# Designing a minibinder for TilS

The target is tRNA lysidine(34) synthetase TilS from Bacillota, possibly a single domain of it.

Target sequence: MQVFPIKVGQTQIINHRKFSLLEDERSFTLTVENTPHEITLRTRRSGDKLLLSNGQHQKLSKRFINEKIPEYERDNYLILLFDNQIVWVEKIYNMSDYLKKGSKHYKIKLD

Starting binder sequence: MKKKKIFIVRRKLKGKTPNPEEVLEKLALKIADKLEKEFKKKGYKILYSYITIDANNYTIEIEFEVEV

The predicted pose of the binder on its target:
Amino acid sequence: MQVFPIKVGQTQIINHRKFSLLEDERSFTLTVENTPHEITLRTRRSGDKLLLSNGQHQKLSKRFINEKIPEYERDNYLILLFDNQIVWVEKIYNMSDYLKKGSKHYKIKLD
Amino acid sequence: MKKKKIFIVRRKLKGKTPNPEEVLEKLALKIADKLEKEFKKKGYKILYSYITIDANNYTIEIEFEVEV
């Protein structure tokens, strides 16, 4: 597990990939109810789980299998957390697809 | 014997520029490229690198974790 400290509006280059998290009302990919107190960007950890509709969870390991992602690639996937809640996983999960509430809008860029 | 080490370089731009993000990014990439070449020359294996660009404070931070 690798942890990359980030702040909103800050640009990071991680292993030659450019990541940024921006507050953006007009062009956004993530909507949450509240401004987070803590923001974490990291790679996977044992026991990671994804919040779905109706408060149900899916194991991240099961999500990787369902998306047909081989084991040797999984440690390279970036995971964004707000207040210790996974809100986004690179290519395979966005919490906003399951929870359609909130007034705080963020744009996630990874290239 | 193999062990992991962390190398950090911090820089702050002196003076203001109309495009601080672009200038900081170019500077950070130049420094990171130089560091990567030095690590390779010493036989260090790069495990991770990350660069933080803070355009509001005109700073960059470059971190490498290597195996020596």

All structures and binding effects here are computed, so they are presumably reasonable guesses rather than measurements.

## 1. Mutant E25I, L29M, I53F

The template, meaning the best design so far, is initially the starting binder. What do E25I, L29M and I53F do to it?

Prediction: The mutant is predicted to bind worse. In the template's helix, Glu25 forms a salt bridge with target Lys18, and both Glu25 and Leu29 rest against target Ile13. Ile53, in the binder's second strand, shares a backbone hydrogen bond with target Thr11. The mutant cannot be placed reliably, and no single substitution can be blamed. The template stays.

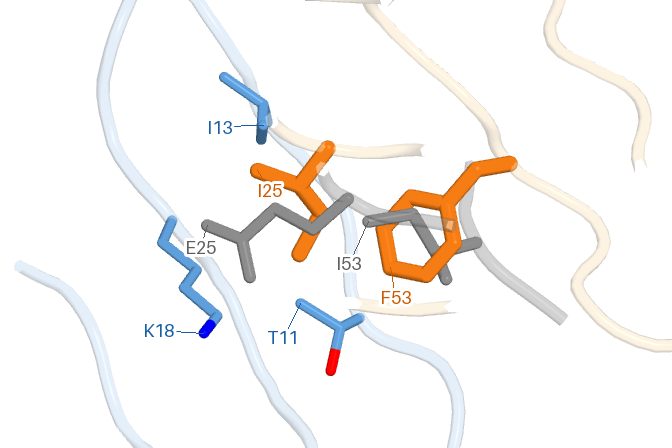
I53F and E25I near target Thr11, Ile13 and Lys18, with old side chains gray, new ones orange and target residues blue. Each close-up shows one of several predicted models, with close polar atoms joined by dashes; the text goes by what most predictions agree on, which may be fewer bonds.

## 2. Mutant E36A, Y48F, T52K

How does the binder respond to E36A, Y48F and T52K?

Prediction: Together they are expected to reduce affinity. Helix residue Glu36 hydrogen-bonds to target His16, which alanine's side chain cannot do. In the second strand, Tyr48 lies against target Gln2 and Phe4, and Thr52 against target Gln10. The mutant's position is uncertain and the three effects are inseparable. None is kept.

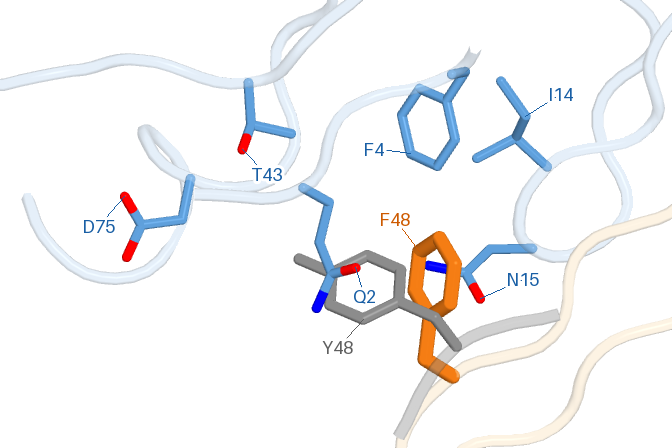
Y48F with nearby target residues, including Gln2 and Phe4.

## 3. Mutant E25L

What happens with E25L alone in the helix?

Prediction: Predicted affinity is lower, and the substitution is dropped. Leucine might suit the hydrophobic target Ile13, but it cannot replace the salt bridge from Glu25 to target Lys18. No dependable binding mode emerges, which suggests that the charge matters more than added hydrophobicity.

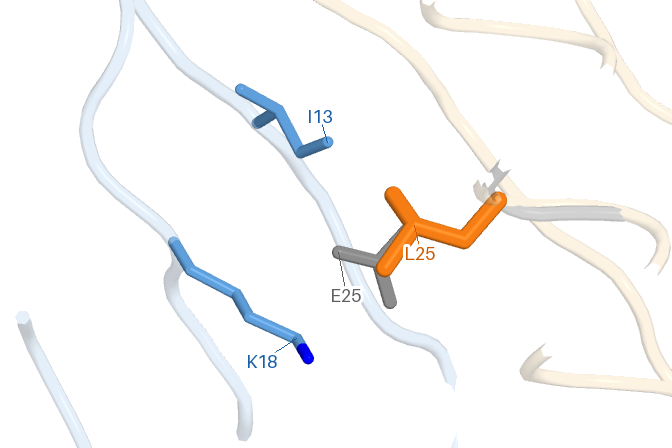
E25L, overlaid on the template's pose, beside target Ile13 and Lys18.

## 4. Mutant I51K

What is the effect of I51K in the second strand?

Prediction: It is expected to hurt, so Ile51 remains. This isoleucine pairs with target Ile13 through backbone hydrogen bonding and also packs against it. The lysine mutant finds no clear placement, plausibly because a flexible, charged side chain is a poor partner for that hydrophobic residue.

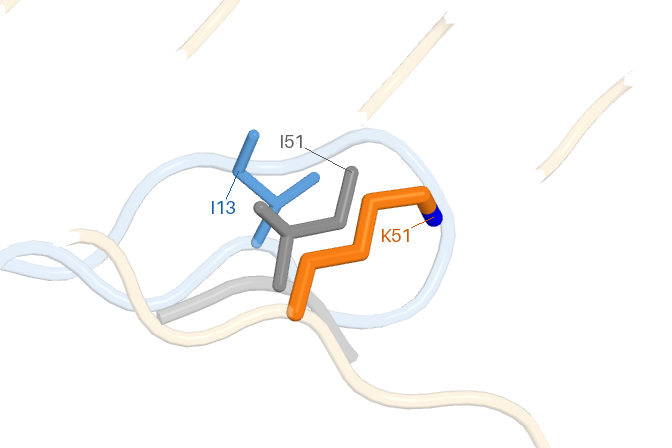
I51K beside target Ile13.

## 5. Mutant I51M

How does I51M fare at the same position?

Prediction: It too is predicted to bind worse than the template and is discarded. Methionine is hydrophobic, yet the model cannot dock this mutant with confidence. Isoleucine's beta-branched shape, which favors strands, may be part of what holds it against target Ile13.

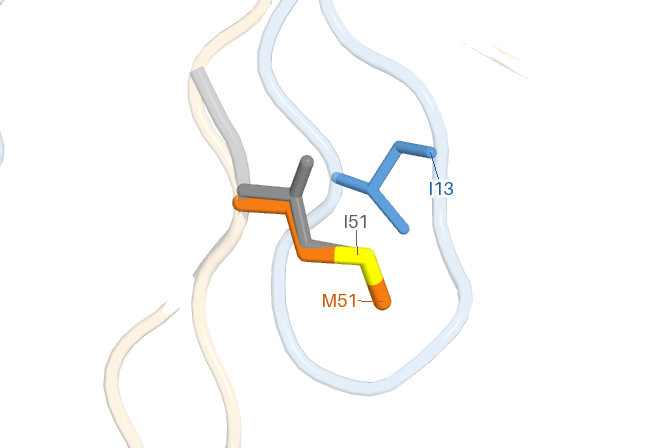
I51M beside target Ile13.

## 6. Mutant E25R

What follows from E25R in the helix?

Prediction: Predicted affinity is far lower, and Glu25 stays. Arginine puts a positive charge where glutamate pairs with the positive target Lys18. The complex is too uncertain to read contacts from, but turning attraction into repulsion would explain a larger penalty than neutral leucine carries.

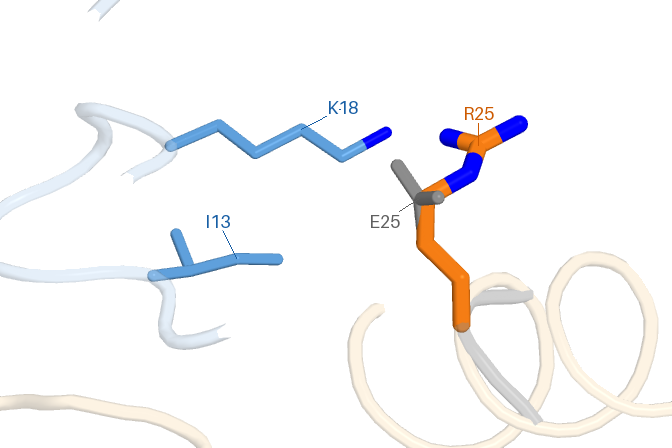
E25R, overlaid on the template's pose, near target Ile13 and Lys18.

## 7. Mutant S49T, Y50F, F64I

What do S49T and Y50F in the second strand do alongside F64I in the third?

Prediction: The mutant is predicted to bind far better and becomes the template. Thr49 keeps serine's backbone hydrogen bonds to target Asn15. Phe50 retains tyrosine's packing on target Phe4, Pro5 and Ile14 and adds Gln12. Position 64 makes no lasting target contact before or after. Binder Asp54 now touches and hydrogen-bonds to target Gln10, while Thr52 loses its packing there.

Threonine favors strands more than serine does, and phenylalanine suits a largely nonpolar patch. Either could contribute, as could Ile64 through the fold, but the credit belongs to the set.

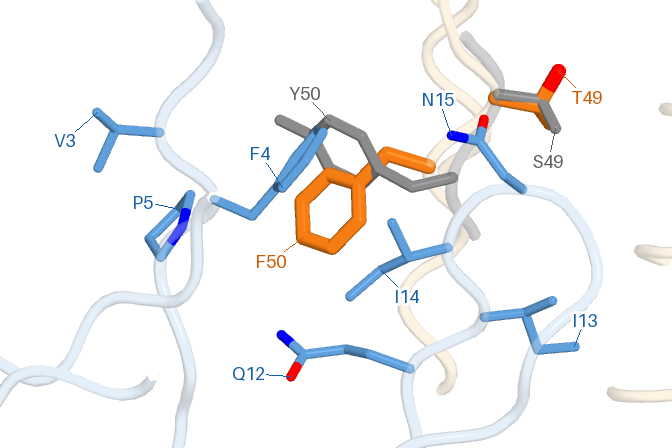
Y50F and S49T with target residues including Phe4, Pro5, Gln12, Ile14 and Asn15.

## 8. Mutant F50L, I53S, E65Y

How does this template respond to F50L, I53S and E65Y?

Prediction: The combination is expected to reduce affinity sharply and is not kept. Leucine removes the ring that covers target Phe4, Pro5, Gln12 and Ile14. Serine shrinks Ile53, which now packs on target Thr11 as well as pairing with its backbone. Glu65, in the third strand, only grazes target Gln2. The mutant has no reliable placement, perhaps because two packing sites weaken at once.

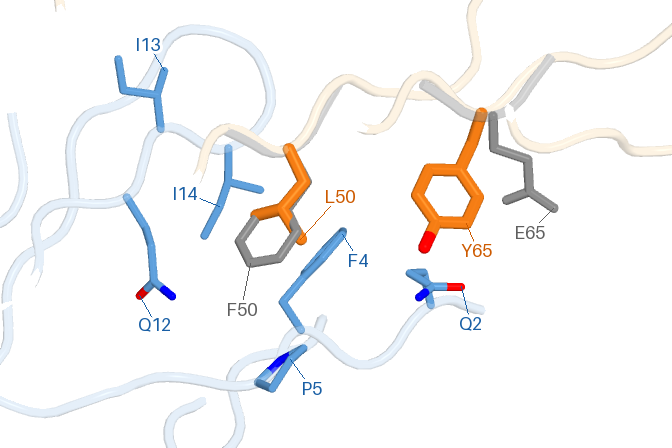
F50L and E65Y, overlaid on the template's pose, with target residues including Gln2, Phe4, Pro5 and Ile14.

## 9. Mutant E25M, D54Q, E63H

What results from E25M, D54Q and E63H?

Prediction: This mutant is predicted to bind far worse, leaving the template unchanged. Methionine gives up the salt bridge to target Lys18, and glutamine alters the residue that hydrogen-bonds to target Gln10. Third-strand Glu63 merely brushes target Gln2. No trustworthy arrangement is found. The result fits the earlier losses at position 25, though the other substitutions may contribute.

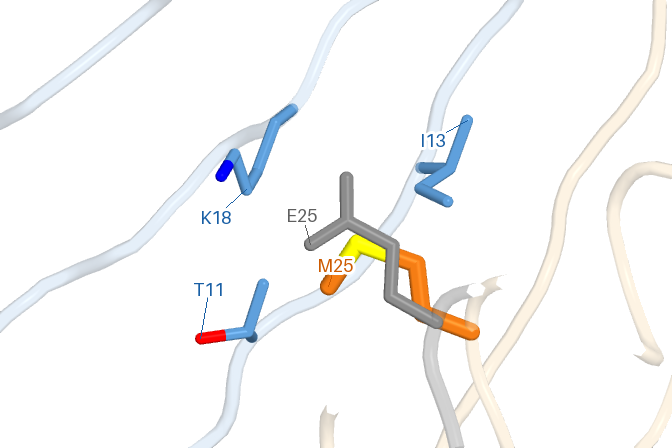
E25M near target Thr11, Ile13 and Lys18.

## 10. Mutant T52Q

What does T52Q do in the second strand?

Prediction: It is expected to hurt, so Thr52 is retained. In this template, Thr52 packs against target Gln12. Glutamine keeps that contact and adds hydrogen bonds to target Gln10 and Gln12, but binder Phe50 loses its packing on target Pro5. Exposed hydrogen bonds compete with water and may not repay the lost packing.

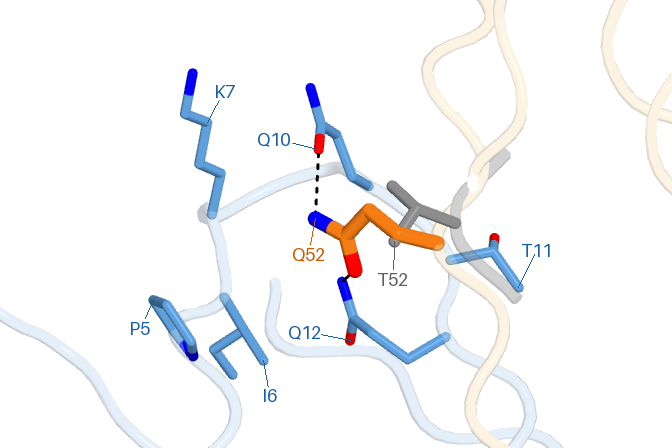
T52Q with target residues including Pro5, Gln10 and Gln12.

## 11. Mutant I51T

What happens with I51T?

Prediction: Predicted affinity is much lower, and Ile51 stays. Threonine preserves the backbone pairing and packing with target Ile13, although binder Phe50 slips off target Pro5. These modest changes hardly explain so large a drop. Threonine is branched but smaller and polar, so the three mutants here suggest that both shape and hydrophobic bulk count.

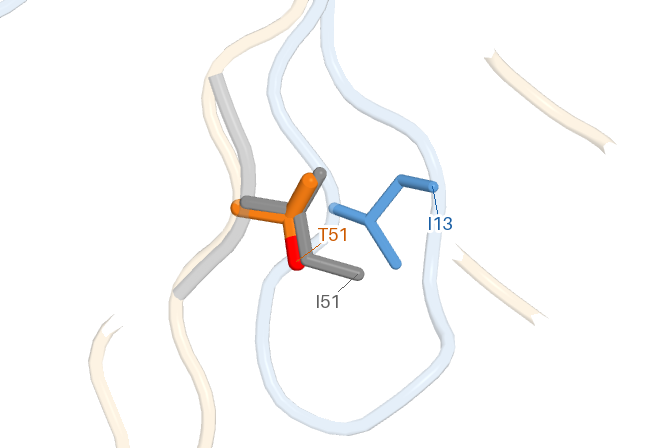
I51T beside target Ile13.

## 12. Mutant F50L

How does F50L fare on its own?

Prediction: It is expected to reduce affinity and is set aside. Leucine touches only target Pro5, giving up Phe4, Gln12 and Ile14. Binder Glu25 gains packing on target Ile13, and the backbone of binder Leu47 hydrogen-bonds to target Gln2, but these apparently fail to compensate. The patch seems to need a broad aromatic ring.

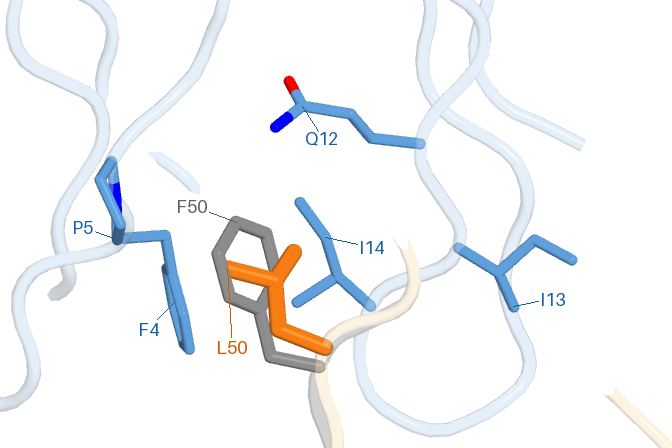
F50L with target Phe4, Pro5, Gln12, Ile13 and Ile14.

## 13. Mutant I53Y

What is the effect of I53Y in the second strand?

Prediction: The mutant is predicted to bind worse, so Ile53 remains. Tyrosine keeps both contacts with target Thr11 and reaches target Ile13, while binder Thr52 gains packing on target Gln10. However, binder Thr49 loses its backbone hydrogen bonds to target Asn15, and binder Glu36 loses its bond to target His16. The larger ring may tilt the binder, opening the interface's far end.

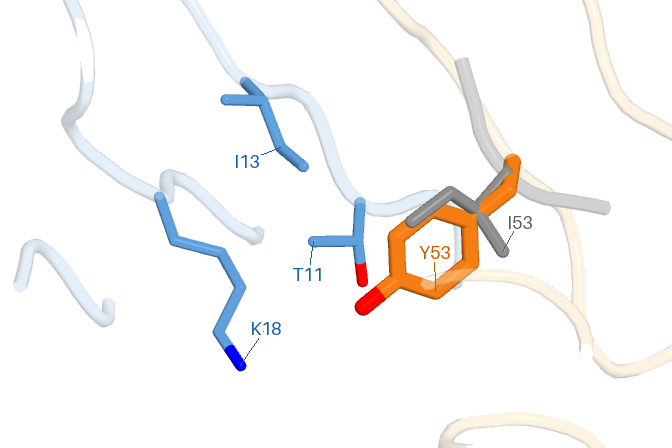
I53Y near target Thr11, Ile13 and Lys18.

## 14. Mutant T49Q, F50Y, N57K

What do T49Q, F50Y and N57K do together?

Prediction: They are expected to hurt greatly, and none is kept. Gln49 maintains the backbone bonds to target Asn15. Tyr50 keeps phenylalanine's packing and adds a hydrogen bond to the backbone of target Pro5. Loop position 57 has no stable target contact either way. Binder Tyr48 loses its packing on target Phe4, as does binder Asp54 on target Gln10. The strand may sit less snugly, but the responsible substitution is unknown.

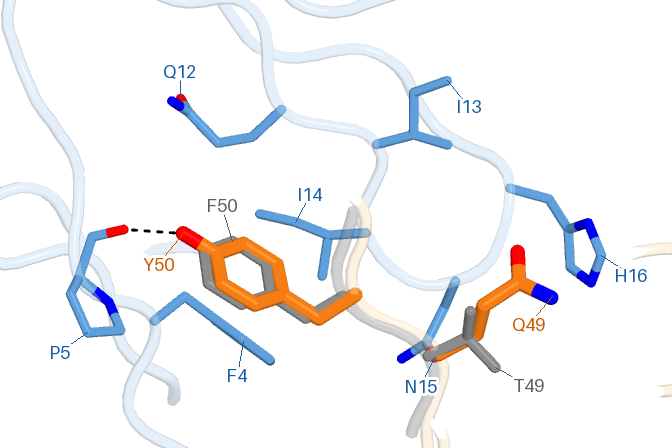
F50Y and T49Q with target residues including Phe4, Pro5, Ile14 and Asn15.

## 15. Mutant E21K, E25Y, D33F

How do the helix substitutions E21K, E25Y and D33F affect binding?

Prediction: Predicted affinity falls steeply, and the template stands. Glu21 hydrogen-bonds to target Thr11, Glu25 pairs with target Lys18, and Asp33 lightly touches target His16. The mutant's location on the target is unresolved. Removing three acids and adding a lysine plausibly undoes the helix's polar fit.

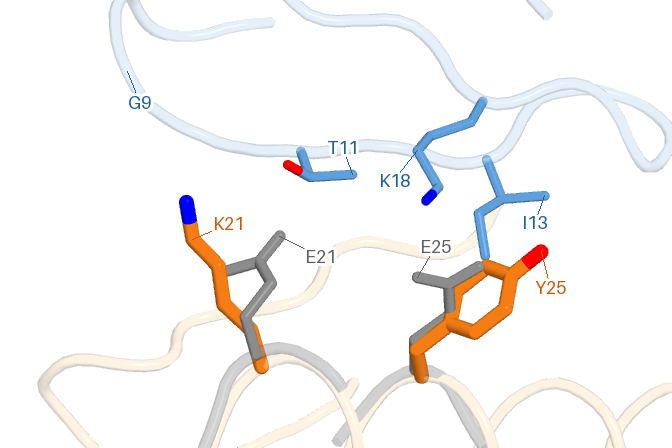
E25Y and E21K with target Gly9, Thr11, Ile13 and Lys18.

## 16. Mutant I6T

What follows from I6T in the binder's first strand?

Prediction: It is expected to enhance affinity, and the mutant becomes the template. Neither isoleucine nor threonine makes a persistent target contact here, so contacts do not explain the gain. An indirect effect on the binder's fold is possible.

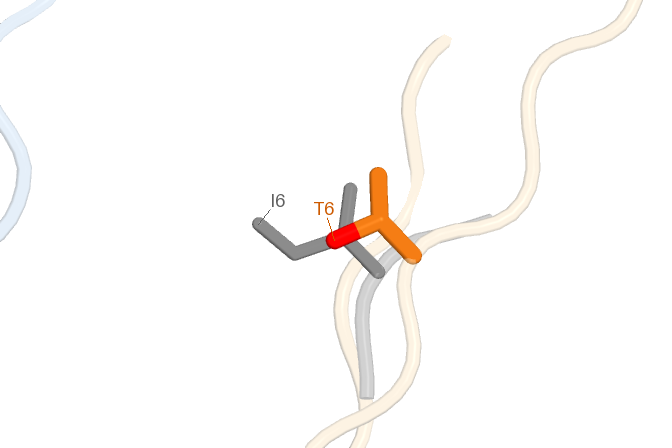
I6T, with no target residue close enough to be drawn.

## 17. Mutant E65G

What does E65G do in the third strand?

Prediction: It is expected to help and is carried forward. Glu65 has no lasting target contact in this template, and glycine makes none either. The interface offers no clear reason for the improvement.

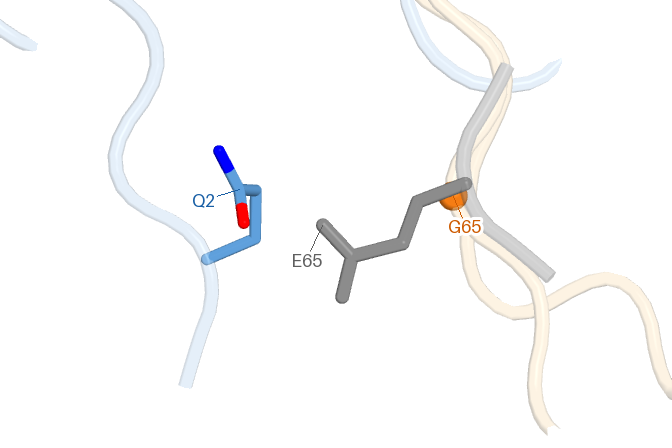
E65G near target Gln2.

## The final design

The best design carries I6T, S49T, Y50F, F64I and E65G. It is predicted to bind far better than the starting binder, with a confidently modelled interface.

Final sequence: MKKKKTFIVRRKLKGKTPNPEEVLEKLALKIADKLEKEFKKKGYKILYTFITIDANNYTIEIEIGVEV

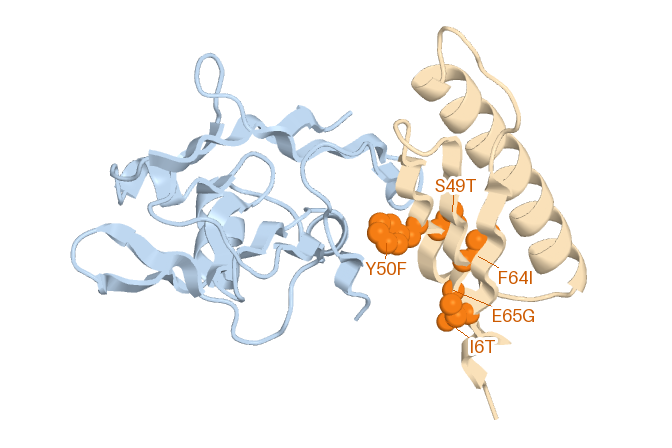
The final complex, with the target pale blue, the binder pale orange and side chains that differ from the start as orange spheres.

## What this target wants from a binder

The predictions favor a binder strand whose residues 49, 51 and 53 pair with the backbone of target Asn15, Ile13 and Thr11. Position 50 suits an aromatic ring spanning target Phe4, Pro5, Gln12 and Ile14. Position 51 prefers branched, hydrophobic isoleucine, and positions 52 and 53 do better with threonine and isoleucine than with the larger residues tried. Thr49 and Phe50 are supported only jointly with Ile64.

In the helix, the predictions favor an acid at position 25 facing target Lys18. Binder Glu21, Leu29 and Glu36 meet target Thr11, Ile13 and His16, while binder Tyr48 covers target Gln2 and Phe4 and binder Asp54 touches target Gln10. None of these five is tested alone. Thr6 and Gly65 are favored without direct contacts.

The models argue against neutralizing or reversing the charge at 25, replacing Ile51, losing the ring at 50, or adding a local contact at the expense of packing or strand pairing elsewhere.